A phenylalanine on a helix of the target, a Mut7-C RNAse domain-containing protein, sits in the middle of the site where an 87-residue minibinder docks. No design here has been made or assayed, so all structures and outcomes are computed, not measured.

Target sequence: MRFLVDSMAGKLARYLRLLGFDAEYHREGDIGHLVKRAREENRIILTRNTSILKLKGEIDFFFLPTEKTDEQVMAVLEHFGLRGEIKPFTRCLECNTPLEKVPRERVKGLVPFHVYLVHREFYFCPGCKRIYWRGTHREKLEEKVRKFAGGHSEKAGSL

Starting binder: MVEDYLEAPTVIGGKDKVLVVERPKGSKLFRAYLKGKPDVSVEYTAKELDRQMDFLRNDALYLSPEQEKKVKRAVRKIRKFLREVTQ

In silico complex, binder last:
Amino acid sequence: MRFLVDSMAGKLARYLRLLGFDAEYHREGDIGHLVKRAREENRIILTRNTSILKLKGEIDFFFLPTEKTDEQVMAVLEHFGLRGEIKPFTRCLECNTPLEKVPRERVKGLVPFHVYLVHREFYFCPGCKRIYWRGTHREKLEEKVRKFAGGHSEKAGSL
Amino acid sequence: MVEDYLEAPTVIGGKDKVLVVERPKGSKLFRAYLKGKPDVSVEYTAKELDRQMDFLRNDALYLSPEQEKKVKRAVRKIRKFLREVTQ
Repeated sequence: MRFLVDSMAGKLARYLRLLGFDAEYHREGDIGHLVKRAREENRIILTRNTSILKLKGEIDFFFLPTEKTDEQVMAVLEHFGLRGEIKPFTRCLECNTPLEKVPRERVKGLVPFHVYLVHREFYFCPGCKRIYWRGTHREKLEEKVRKFAGGHSEKAGSL
Repeated sequence: MVEDYLEAPTVIGGKDKVLVVERPKGSKLFRAYLKGKPDVSVEYTAKELDRQMDFLRNDALYLSPEQEKKVKRAVRKIRKFLREVTQ
């Protein structure tokens, strides 16, 4: 399942990628270009643009029910039944390229000293050369993963 | 035994730290650690350590002006040290 996220929901694309989903970000605001790209790339449109509701023809979309990014992520996961398919830290947050797990020794000179000392799991994006790492349960991205995987915004469970 | 030794007060992770860089006798590698924790160290080539200075400067862009000055001073001190000991 592959997504195309409207330009107004840029953080949504990043969080879907964090959870392991193929999500492209559409920079142009024109609804016609969005629909054309979604058809060419076989992607489901994620948008709050009400103009999509007026378009004729077969359009694969989900209208985002809220403006708050965390709620948008939860709505997408619920609507498409994706909680069982979450694979965190498998896609680059910035360019959507699948990540490669790399040995810690390979990143010794490529990440800050204090990051290298504390973290043991590293992932490399061959597309944009970014390096990611898995952190402690207190790190913001790890907290987001736990929140989205658990399905409860007011009660955080251990993962 | 240590042949070359430098302490550089700096800011790491938003906190004041002293970065220690030393070259053990007979080694071409530099051992880097935070003062007070010598057993938790990383060995770097001069090139790798120079790259660490780029990371420090980049992080300093998000610090207070006073903290940024401290980081810039530390970077200059470590880079001078590297030039002097790698002749």

That phenylalanine is Phe113. The binder meets it with Leu19, Leu34, Val42 and Tyr44 from its strands and Gln52 from its helix. Each step makes a swap in the parent sequence, the best design so far, and is judged against it.

## Step 1: R51L

Arg51, on the binder's helix, only grazes the target's Gly109. With leucine there, the design ranks worse, and no reliable binding arrangement emerges. So faint a contact does not explain the loss.

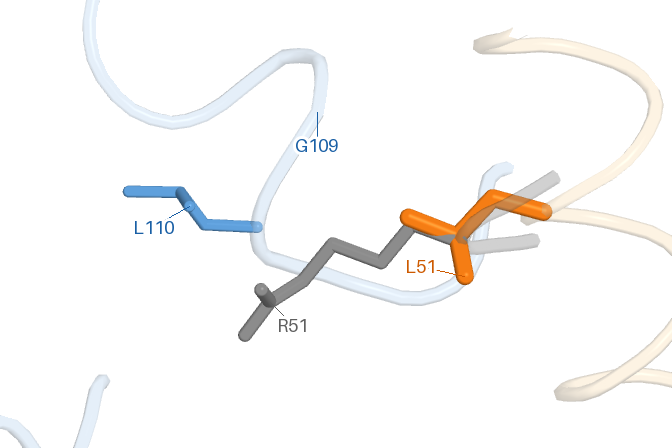
R51L near Gly109 and Leu110, with the old side chain gray, the new one orange and target residues blue. Throughout, dashed lines are the polar contacts of just the one model drawn; a bond that most other predictions lack is treated as absent in the text.

## Step 2: Q52M

The neighboring Gln52 hydrogen-bonds to the target's backbone at Val111 and Phe113 and rests against Pro112 and Phe113. Predicted affinity decreases with methionine, and the docking becomes uncertain. Methionine has similar reach but no amide, so the lost hydrogen bonds are the likely cause.

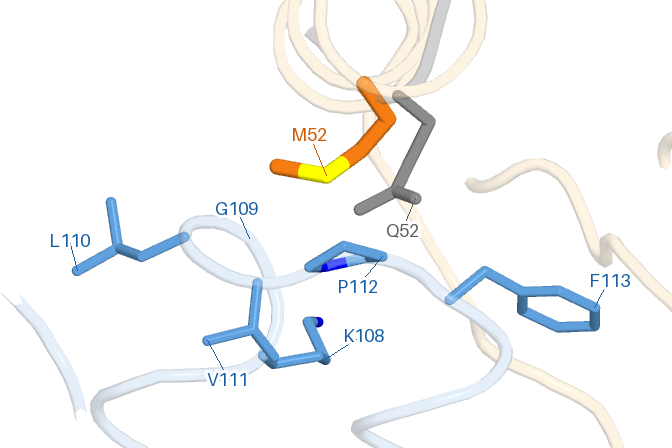
Q52M, laid onto the parent's pose, beside target residues Lys108 to Phe113.

## Step 3: A32E

Ala32, on the binder's third strand, lies just within reach of the target's Phe113. Glutamate is inferior by the score and leaves the complex without a dependable model. Burying a charge beside an aromatic ring is probably costly.

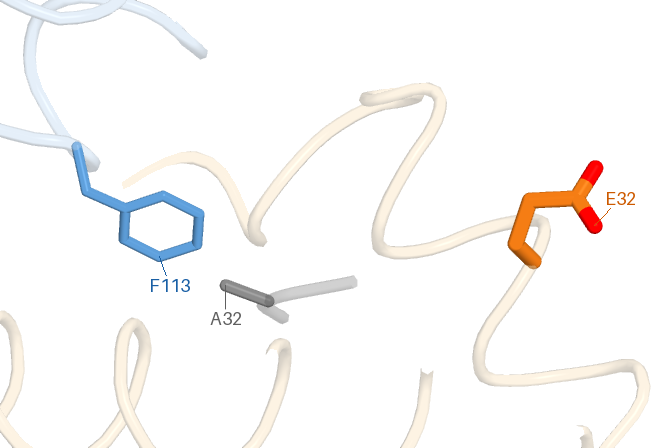
A32E, laid onto the parent's pose, next to the target's Phe113.

## Step 4: A32Y

The same alanine, barely brushing Phe113, now becomes tyrosine. This variant ranks worse, again with no trustworthy placement. Since an uncharged residue also fares poorly, limited room may matter in both swaps.

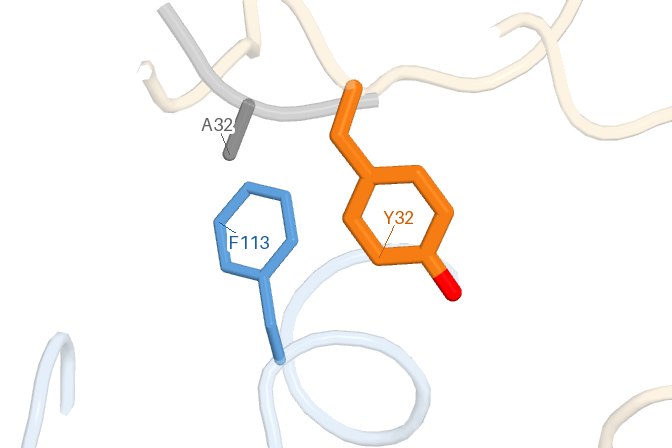
A32Y beside the target's Phe113.

## Step 5: A32V

Valine is a smaller addition at Ala32's marginal contact with Phe113. The ranking stays about level. Val32 does lean on the ring, but the binder shifts: Leu34 trades the target's Phe113 for Leu117, Ile12 reaches Val118, and Val40 and Val42 leave Leu117. A small nonpolar residue seems to fit, with gains and losses cancelling.

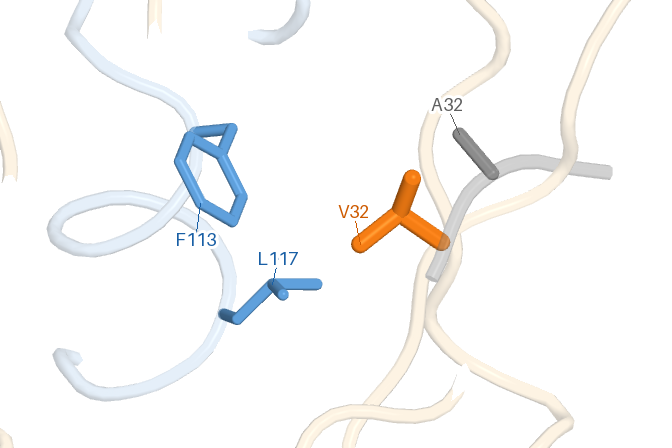
A32V with the target's Phe113 and Leu117.

## Step 6: S41G

Ser41, in a binder loop, skims the target's Leu117. Glycine leaves predicted affinity essentially unchanged. It makes no lasting contact, and the adjacent Val40 comes off Leu117, suggesting that neither touch contributes much.

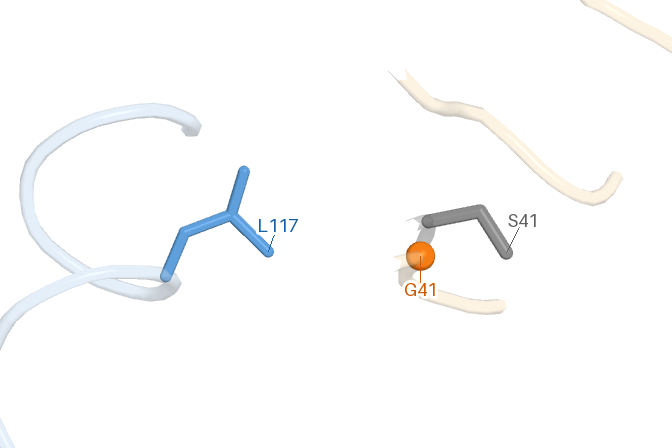
S41G near the target's Leu117.

## Step 7: F55I

Phe55, on the binder's helix, covers the target's Leu110, Val111 and Pro112. Isoleucine ranks about the same. It keeps only Pro112, and the binder slides, bringing Ile12 to Val118 and Leu34 to Leu117 while Glu43 loses its backbone hydrogen bond to Lys108. The large ring appears dispensable.

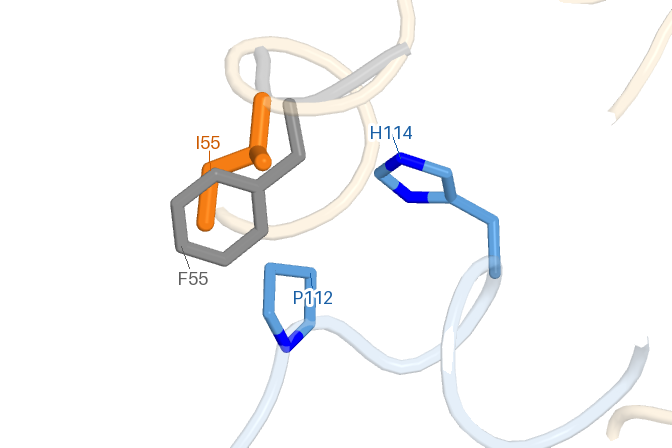
F55I with the target's Pro112 and His114, the old binder laid onto the new pose.

## Step 8: K17Y

Lys17, on the binder's second strand, has no steady partner on the target. With tyrosine, the modelled interface improves greatly, and this becomes the parent sequence.

Tyr17 settles against the target's Val118. As the pose shifts, the binder's Ile12 joins it there, Leu34 moves from Phe113 to Leu117 and Val118, and Val40 and Val42 release Leu117. Similar shifts in steps 5 and 7 brought no benefit, so the gain probably comes from enclosing Val118 more fully. A broad ring suits that nonpolar surface better than a flexible, charged lysine.

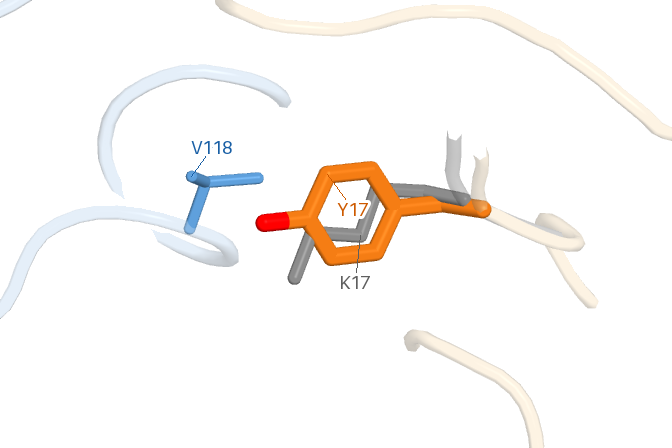
K17Y at the target's Val118, the old binder laid onto the new pose.

## Step 9: L34F

Leu34, on the binder's third strand, now nestles against the target's Leu117 and Val118. Phenylalanine is inferior by the score. It keeps both partners, while the binder's Leu56 gains Phe113 and Val40 loses Tyr116. The contacts give no clear cause, though the rigid ring may fit less comfortably.

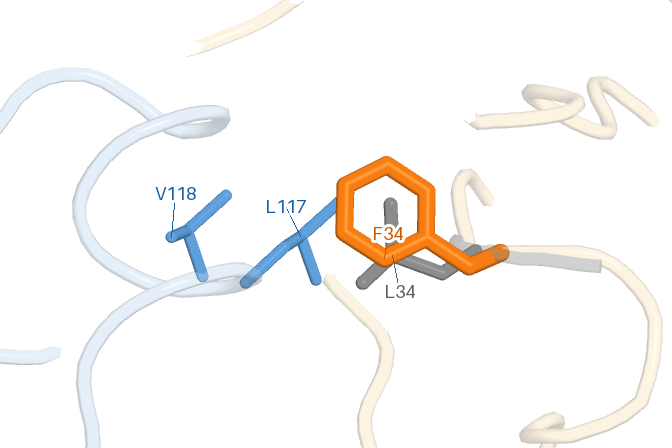
L34F against the target's Leu117 and Val118.

## Step 10: L56Q

Leu56, on the binder's helix, lies against the target's His114. On swapping in glutamine, predicted affinity decreases. The contact survives, so its character may be what counts: leucine offers the histidine ring a nonpolar surface, whereas an amide is costly to shield from water.

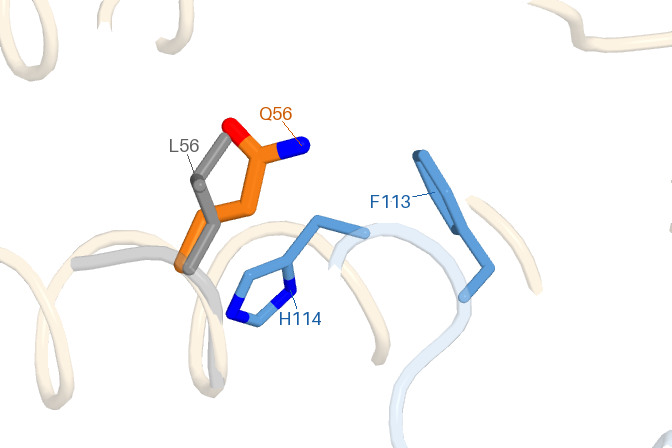
L56Q with the target's Phe113 and His114.

## Step 11: F55L

In the current parent, Phe55 touches only the target's Pro112. Leucine makes no appreciable difference to the ranking. It holds the same contact, and elsewhere the binder's Gly13 forms a backbone hydrogen bond to His137. As with isoleucine, a medium-sized hydrophobic side chain seems sufficient.

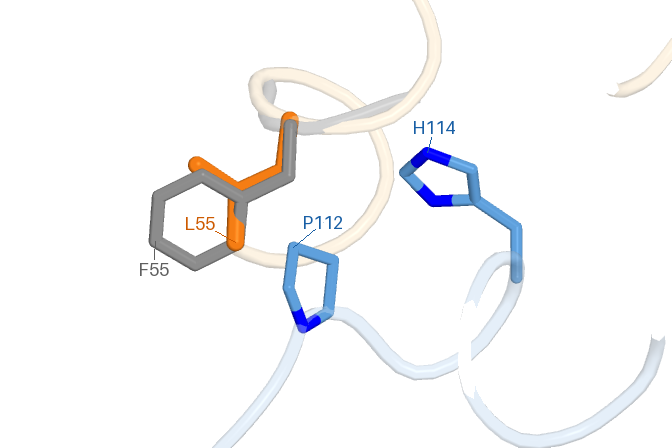
F55L near the target's Pro112 and His114.

## Step 12: V18T

Val18, beside Tyr17 on the binder's second strand, makes no sustained contact with the target. Threonine scores about level with the parent. It too stays clear of the target, which plausibly explains the tolerance. The bond from Gly13 to the target's His137 appears again.

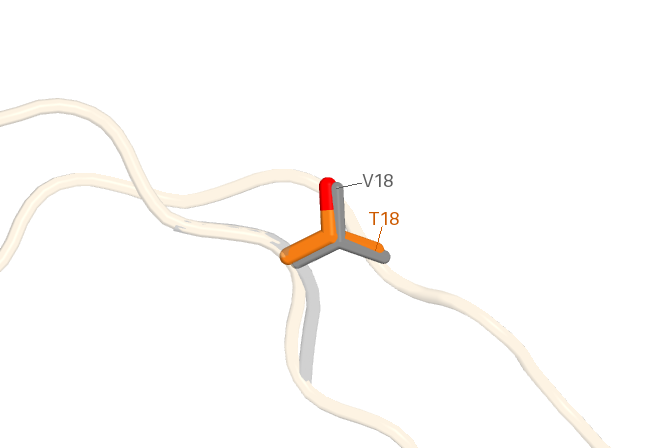
V18T, with no target residue close enough to be drawn.

## Step 13: G13A

Gly13, in the loop after the binder's first strand, has no stable target contact in the parent. Alanine is superior by the score and is carried forward alongside Tyr17.

Ala13 makes a backbone hydrogen bond to the target's His137, while the binder's Leu63 meets His137 and Tyr62 meets Glu139. That bond appeared without benefit in steps 11 and 12, so it is unlikely to be the whole reason. Alanine, less flexible than glycine, may steady the binder's loop against the target's.

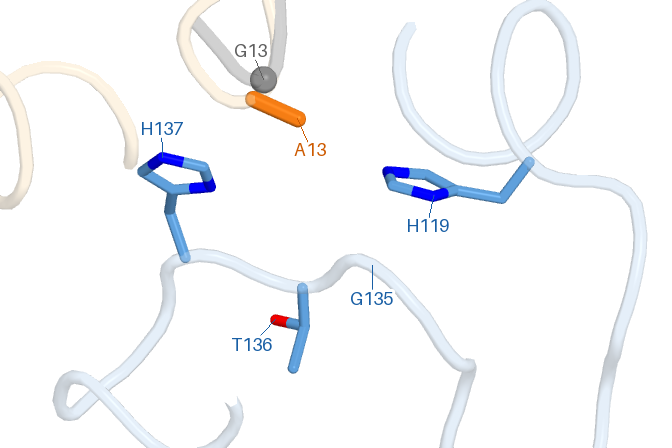
G13A near the target's His119, Gly135, Thr136 and His137.

## Step 14: L63F

Leu63, in the loop following the binder's helix, rests on the target's His137. The modelled interface deteriorates with phenylalanine. The new ring finds no steady contact and Tyr62 loses Glu139, suggesting that the extra bulk unsettles this edge of the site.

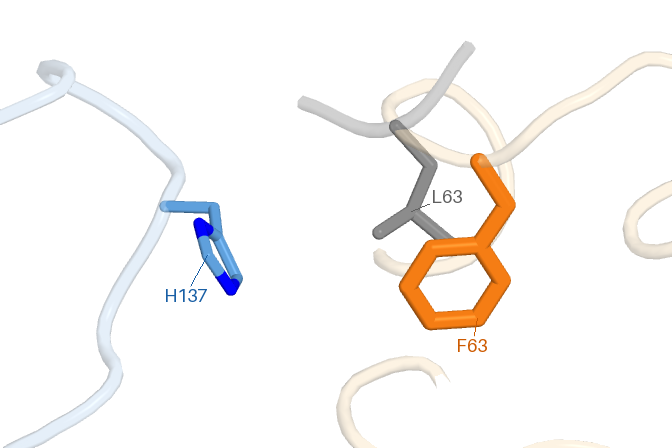
L63F near the target's His137.

## Step 15: L19Y

Leu19, on the binder's second strand, presses on the target's Phe113. Tyrosine ranks far worse. It still touches Phe113, but the binder slips back toward its starting arrangement: Leu34 returns from Leu117 to Phe113, and Ile12 and Tyr17 lose Val118. The larger side chain probably pries that hydrophobic cluster apart.

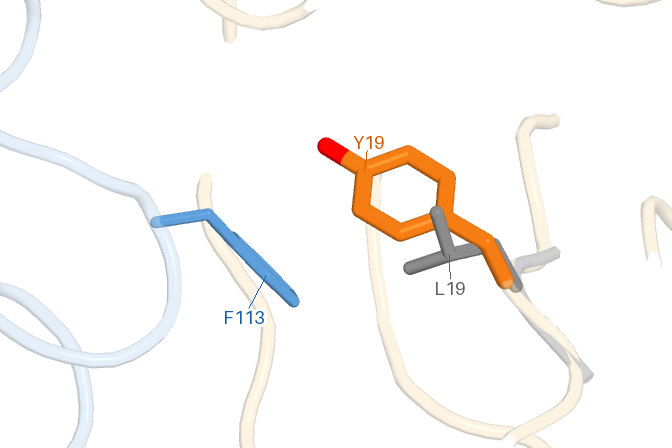
L19Y at the target's Phe113, the old binder laid onto the new pose.

## Step 16: A13P

Ala13, with its backbone hydrogen bond to the target's His137, becomes proline. Predicted affinity decreases sharply. The bond disappears, the binder's Asp59 loses its salt bridge to Arg138, and Tyr62 leaves His137 and Arg138. Proline lacks a backbone NH and tightly restricts the chain, and either property could disrupt this loop.

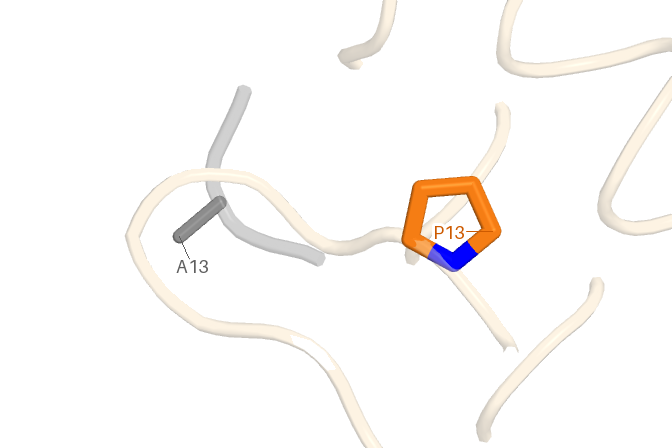
A13P, the old binder laid onto the new pose, with no target residue close enough to be drawn.

## What this target wants

The best design carries G13A/K17Y. It ranks far better than the start, and its interface is predicted with confidence.

Final binder: MVEDYLEAPTVIAGKDYVLVVERPKGSKLFRAYLKGKPDVSVEYTAKELDRQMDFLRNDALYLSPEQEKKVKRAVRKIRKFLREVTQ

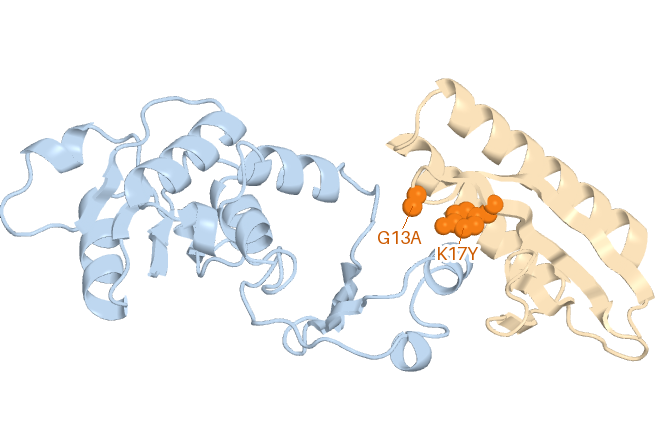
The final complex, with the target pale blue, the binder pale orange and the G13A/K17Y side chains as orange spheres.

The predictions favor close, mostly nonpolar cover for the target's helix. Around Phe113, that means leucine at binder position 19, alanine or valine at 32, and Gln52 to bond with the target's backbone, supported by Val42, Tyr44, Leu49 and Met53. The target's Val118 is best enclosed by the binder's Tyr17, Ile12 and Leu34, and its His114 prefers leucine to glutamine at 56.

At the target's loop from His137 to Glu139, the models favor alanine at binder position 13 and leucine at 63, with Tyr62 alongside and Asp59 paired with Arg138. Arg51 is worth keeping, though the reason is unclear. Positions 18, 41 and 55 tolerate the modest swaps tried.

The predictions argue against aromatic rings at 19, 32, 34 and 63, glutamate at 32, removal of the amide at 52, and proline at 13. The only added ring that helps sits where the old side chain had no steady contact and a nonpolar patch of the target lies within reach.